Side-chain swaps in a nanobody against an archaeal AsnC/Lrp domain

The target was an archaeal transcription regulator AsnC/Lrp ligand binding domain-containing protein: MVIGITMVKVVHGQERSVYCSIKGKDGILDVYHIFGEYDFFVVLQAEGLVKLSELMENIQETHNVVLARTILVGWDSGLQEHPAAKAQV

The starting binder was this nanobody, numbered sequentially along its chain: QVQLQESGGGLVQPGGSLRLSCAASGSSVSPLLMGWYRQDPGKGRELVALITKSGRISYAGSVKGRFTISRDNAKNTVYLEMSSLKPEDTAVYYCNALVEVEDGIFGQFWGQGTQVTVSS

All structures and outcomes below were computed from models of the interface, and none was measured.

The first design made the swap S54E in the binder's CDR2, where Ser54 hydrogen-bonded to target Asp30 and, through its backbone, to target Tyr32. With S54E in place, the binder was predicted to fall far short of the starting sequence, which remained the reference. The variant could not be placed reliably on the target. Glutamate would have brought a negative charge close to Asp30, so repulsion was a likely cause.

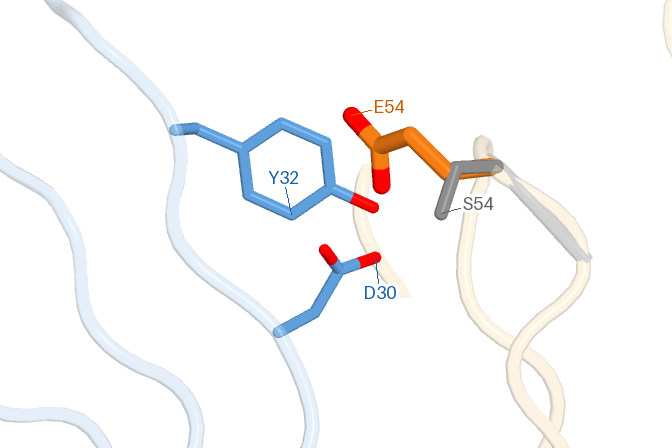
S54E overlaid on the reference pose near target Asp30 and Tyr32, with the old side chain gray, the new one orange and target residues blue. Throughout, dashed lines are the polar contacts of just the one model drawn; the description keeps to bonds found in a majority of the models.

The next design combined L32A/F109G. In CDR1, binder Leu32 lay against target Tyr32 and Phe41, while in CDR3, Phe109 touched target Gln80. In the model, the pair rendered the binder far less sticky toward the target, and it was dropped. No dependable binding arrangement emerged. Both swaps removed hydrophobic bulk and glycine could also have loosened CDR3, but their effects could not be separated.

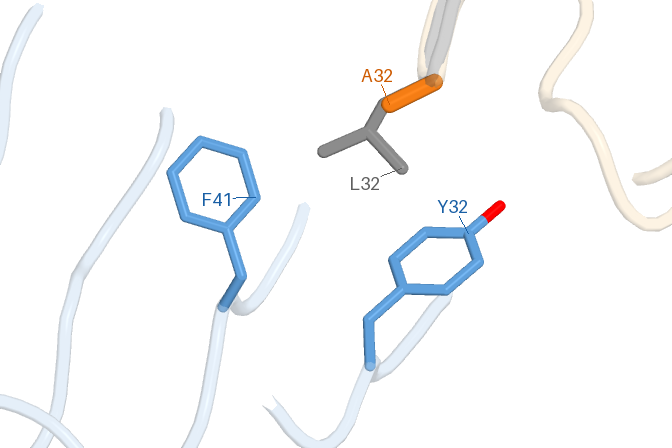
L32A overlaid on the reference pose, with target Tyr32 and Phe41.

S54T returned to the serine that bonded to target Asp30 and Tyr32. In terms of predicted binding, it was neither a gain nor a loss, and the reference was unchanged. Threonine kept the bond to Asp30, and although its backbone bond to Tyr32 disappeared, one formed from binder Leu32. Preserving a small side chain with a hydroxyl probably made the exchange an even one.

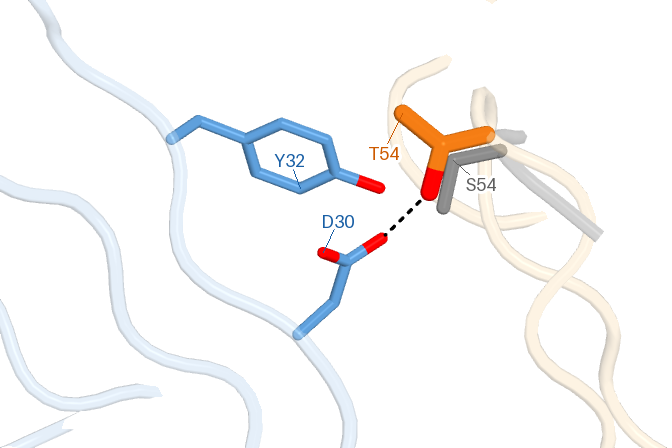
S54T beside target Asp30 and Tyr32.

L98N replaced a CDR3 leucine that rested against target Ile5 and Phe41. The change helped predicted binding, and this design became the reference. Asn98 touched only Ile5, and the binder shifted on the target. In the framework, Tyr37 gained contact with target Val73, and Glu46 formed hydrogen bonds to the side chain and backbone of target Ser77. Meanwhile, binder Leu33 lost target Val43 and binder Leu47 lost target Ile3. The benefit seemed to come from this resettling more than from any bond made by asparagine itself.

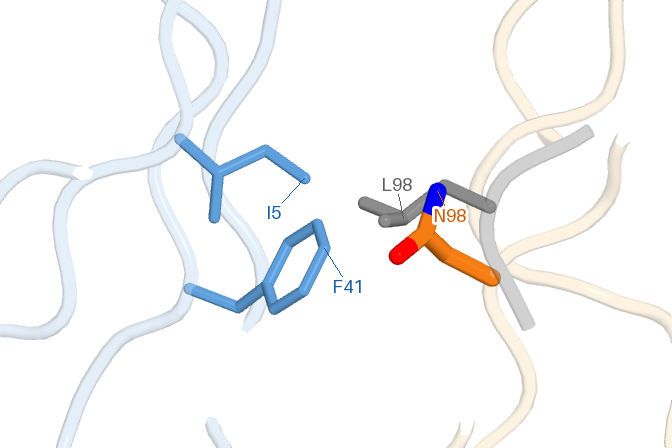
L98N with target Ile5 and Phe41.

L32Q altered the CDR1 leucine that met target Tyr32 and Phe41. The computed interaction suffered badly, and leucine was retained. The modelling gave no trustworthy placement for the variant. Glutamine is roughly as large as leucine but ends in a polar amide, which suggested that these aromatic rings needed a hydrophobic partner. The earlier result with L32A/F109G was consistent with that reading.

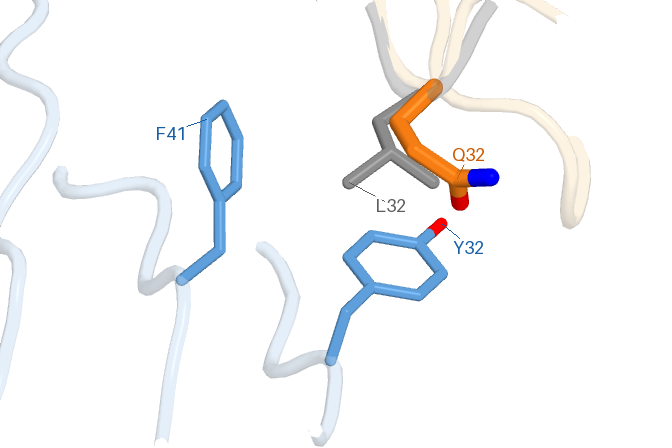
L32Q overlaid on the reference pose, with target Tyr32 and Phe41.

S58P replaced a CDR2 serine that hydrogen-bonded to target Gln45. Should this swap be made, the prediction ran, recognition of the target would deteriorate sharply, so the reference stood. Pro58 touched target Met1, Ile3 and Leu29 but made no bond to Gln45. Binder Tyr37 also lost its packing with target Val73, as did binder Thr52 with Leu29. Proline restricts the backbone and lacks an amide hydrogen, so it may have distorted this stretch of the binder.

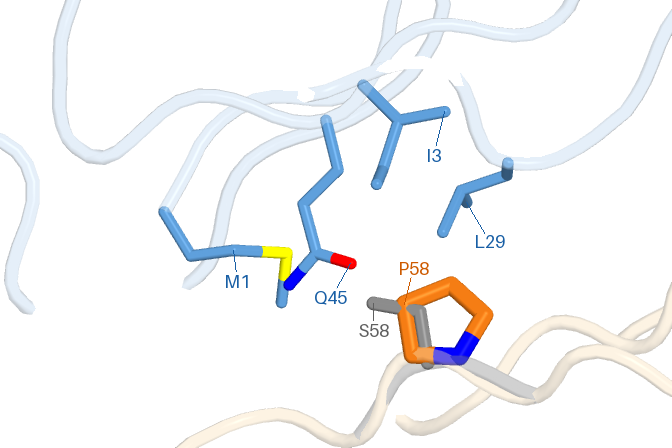
S58P among target Met1, Ile3, Leu29 and Gln45.

S54R/S58A changed both CDR2 serines together, Ser54 with its bonds to target Asp30 and Tyr32, and Ser58 with its bond to Gln45. With both swaps in place, the binder was predicted to outbind the reference, and they were carried forward alongside L98N. Arg54 lay along Asp30 and Tyr32, formed a salt bridge with Asp30 and hydrogen-bonded to the backbone of target Val31, while keeping the backbone bond to Tyr32. Ala58 only grazed target Ile3, Leu29 and Gln45. Charge pairing was a plausible source of the gain, though neither swap was tested alone. The Gln45 bond was evidently dispensable in this combination.

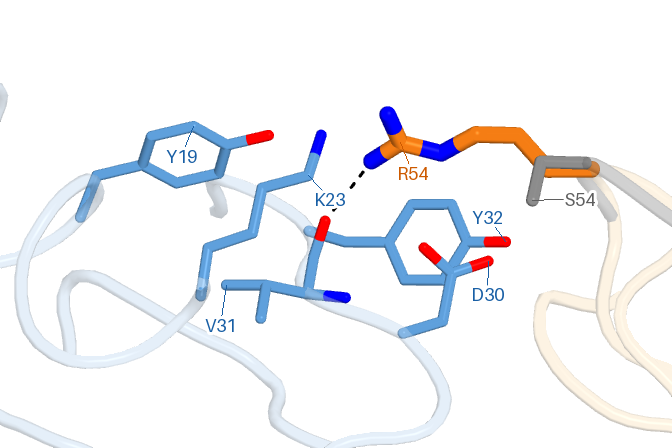
S54R with target Tyr19, Lys23, Asp30, Val31 and Tyr32.

K53S shortened a CDR2 lysine that leaned on target Tyr32 and bonded to it through the backbone. The swap rendered the modelled binder stickier toward the target and joined the reference. Ser53 kept the backbone bond and added a side-chain hydrogen bond to Tyr32, while binder Leu33 gained contact with target Phe41. Binder Thr52 and Arg54 gave up their hydrogen bonds to Tyr32, and Leu50 lost target Ile3. A compact hydroxyl apparently suited this spot better than a long, flexible chain.

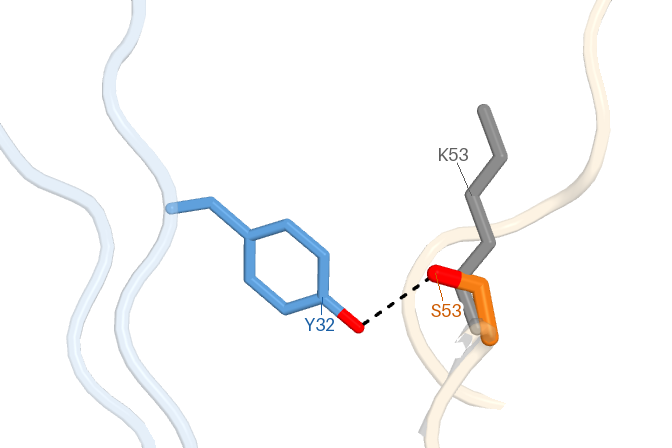
K53S next to target Tyr32.

V99A/D103S altered CDR3, where Val99 had no persistent target contact and Asp103 rested against target Phe35. In terms of computed binding, the pair was neither a step forward nor a step back, and it was not adopted. Ala99 likewise made no lasting contact, and Ser103 merely brushed target Phe35 and Gly36. Binder Asn98 regained a contact with target Ile5 that had lapsed, while Leu47 lost one it had recovered with Ile3. Neither swapped side chain seemed to contribute much.

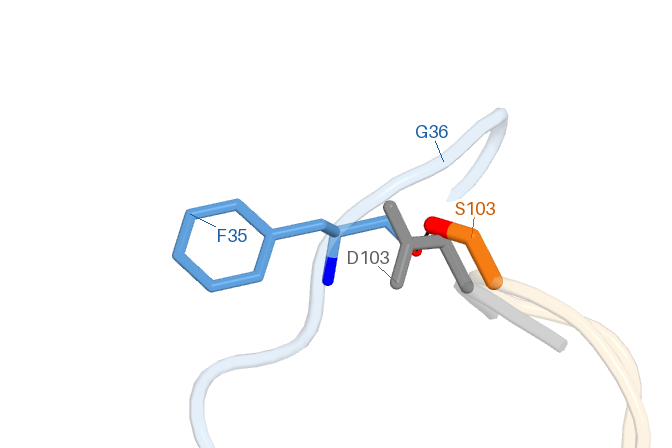
D103S near target Phe35 and Gly36.

S53M/Y59I replaced the serine bonded to target Tyr32 and a CDR2 tyrosine that only skimmed target Met1. The change hurt predicted binding and was discarded. Met53 lay against Tyr32 and kept the backbone bond but not the side-chain one, while Ile59 stayed marginal. The contacts lost with K53S returned, but binder Leu33 parted from target Phe41 and Val43. This resemblance to the lysine arrangement pointed to the long side chain at 53, although Y59I could have contributed.

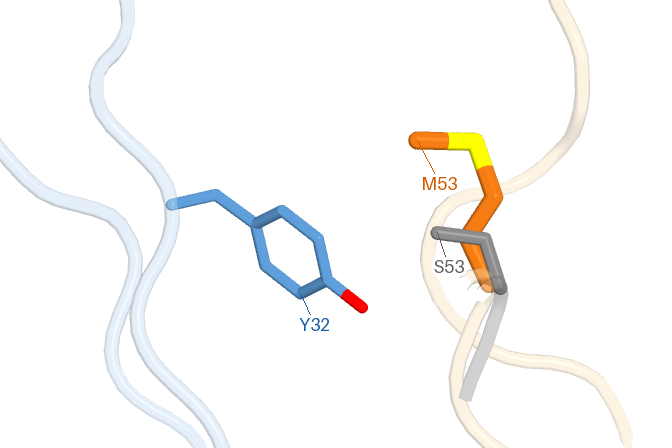
S53M next to target Tyr32.

D103S was then made alone, replacing the aspartate that touched target Phe35. The modelled interaction was essentially unaffected, and Asp103 stayed. Serine hydrogen-bonded to the backbone of Phe35, while binder Leu47 again lost target Ile3. This position appeared to accept either small polar residue, and a new hydrogen bond did not guarantee a gain.

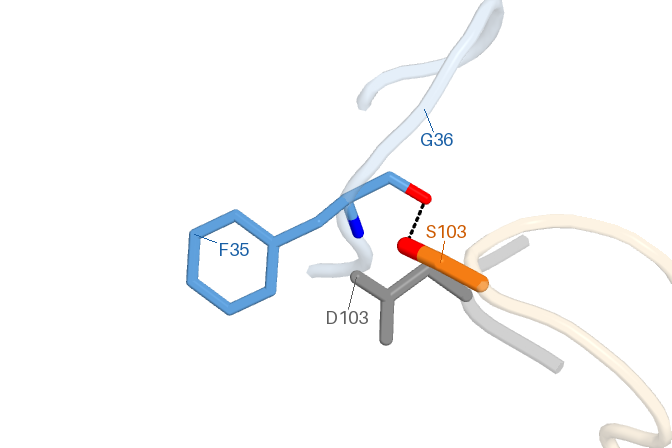
D103S with target Phe35 and Gly36.

R54K exchanged the arginine that lay along target Asp30 and Tyr32, paired with the charge of Asp30 and bonded to the Val31 backbone. Recognition of the target was predicted to deteriorate greatly, and arginine was kept. Lysine nevertheless made the same contacts, and the only loss was between binder Leu47 and target Ile3, which had also occurred in neutral designs. The contacts therefore did not explain the result. Arginine's broad, flat guanidinium group may have fitted better, but positive charge alone did not appear sufficient.

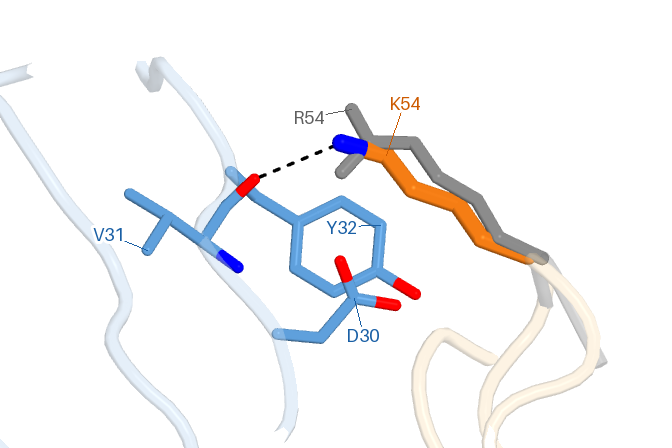
R54K with target Asp30, Val31 and Tyr32.

A58Q enlarged the alanine that lightly touched target Ile3, Leu29 and Gln45. With A58Q in place, the binder was expected to underperform the reference by a wide margin, and the swap was rejected. Glutamine pressed against all of these residues and Met1, but binder Leu33, Leu47 and Ala60 lost target Phe41, Ile3 and Asp76, respectively. The larger side chain probably acted as a wedge, gaining local contact at the expense of the wider fit.

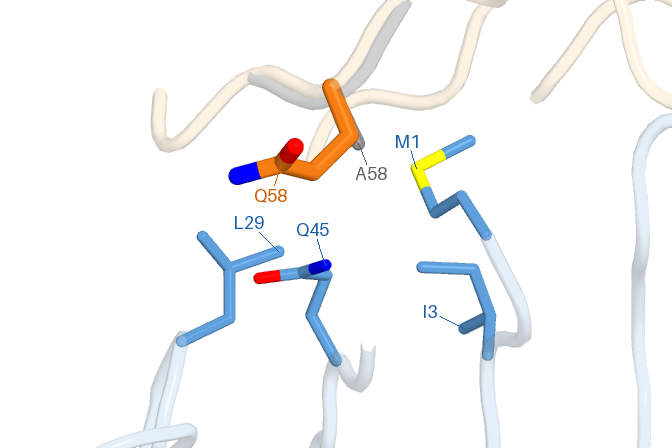
A58Q among target Met1, Ile3, Leu29 and Gln45.

R56Y replaced a CDR2 arginine that lay across target Leu29 and Asp30. In the prediction, it rendered the binder much less sticky, so Arg56 remained. The binder adopted a different pose, with Tyr56 against target Ile3, Ile5 and Val43. The aromatic ring may have favored this hydrophobic patch, which binder Leu33 and Leu47 had covered, at the cost of the original arrangement.

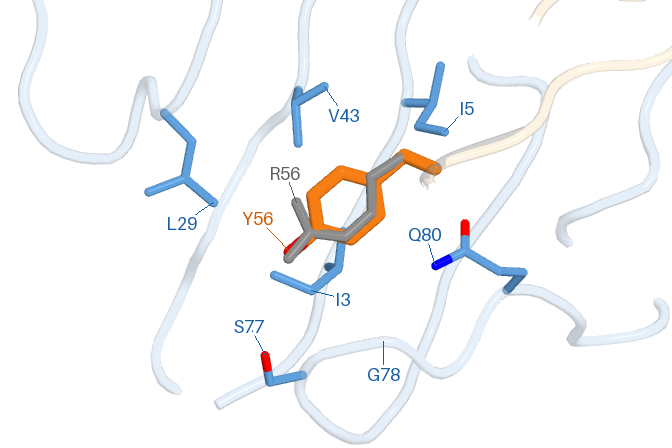
R56Y with the earlier binder overlaid on the new pose, showing target Ile3, Ile5, Leu29, Val43, Ser77, Gly78 and Gln80.

T52H changed a CDR2 threonine that nestled against target Leu29 and Asp30 and hydrogen-bonded to Asp30. In terms of predicted binding, it was a long step backward and was not kept. No credible pose was obtained. The imidazole ring was probably too large for the space and unable to reproduce the hydroxyl's bonding geometry.

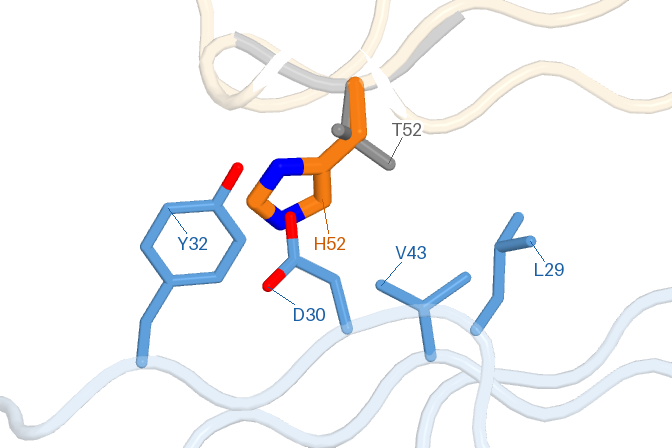
T52H overlaid on the reference pose, with target Leu29, Asp30, Tyr32 and Val43.

S53Q/A58P replaced the serine bonded to target Tyr32 and the alanine near target Ile3, Leu29 and Gln45. The change severely hurt computed binding, leaving the reference in place. Gln53 lay against Tyr32 and kept only the backbone hydrogen bond, while Pro58 touched target Met1, Ile3 and Leu29. Binder Leu50 regained Ile3 and Arg54 its backbone bond to Tyr32, but Leu33, Leu47 and Thr52 lost target Phe41, Ile3 and Leu29, respectively. Proline had already fared poorly at 58 and might have sufficed to cause the drop, leaving glutamine's share unknown.

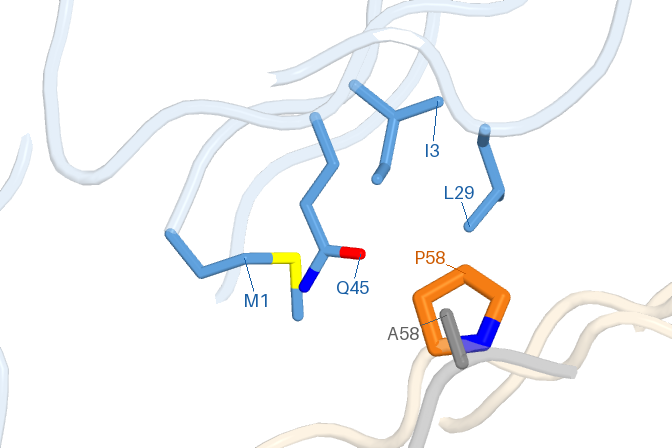
A58P among target Met1, Ile3, Leu29 and Gln45.

The best design overall carried K53S/S54R/S58A/L98N and was predicted to bind far better than the start, with a confidently modelled interface: QVQLQESGGGLVQPGGSLRLSCAASGSSVSPLLMGWYRQDPGKGRELVALITSRGRIAYAGSVKGRFTISRDNAKNTVYLEMSSLKPEDTAVYYCNANVEVEDGIFGQFWGQGTQVTVSS

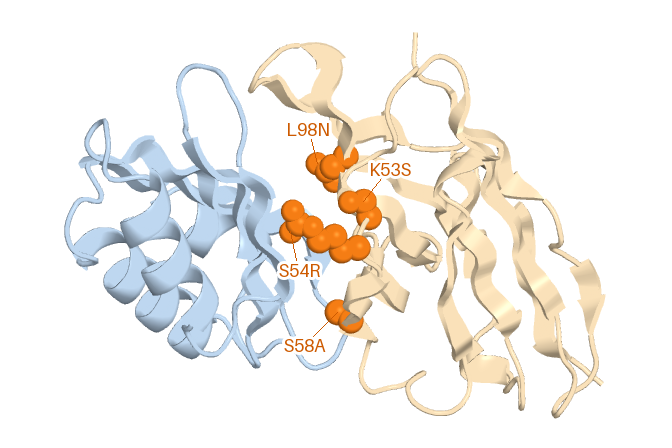
The whole final complex, with the target pale blue, the binder pale orange and the side chains that differ from the start as orange spheres.

Taken together, the predictions favored hydrophobic cover for the target's strands, with binder Leu32 on Tyr32 and Phe41, Leu33 on Ile5, Phe41 and Val43, and Phe106 on Met7, Ile34 and Phe41. Framework residues Tyr37, Glu46, Leu47, Ala60 and Gly61 held the target's Val73 to Ser77 segment. Of these binder positions only 32 was varied, and it appeared to need a sizeable nonpolar side chain. Asparagine was preferred to leucine at 98, probably through its effect on the pose, while 99 and 103 tolerated the small replacements tried.

Around target Leu29 to Tyr32, the predictions favored small hydroxyl-bearing residues at binder positions 52 and 53, arginine at 54 and 56, and a small residue such as alanine at 58. They argued against a polar residue at 32, a ring at 52 or 56, glutamate or lysine at 54, proline or glutamine at 58 and, less firmly, a long side chain at 53.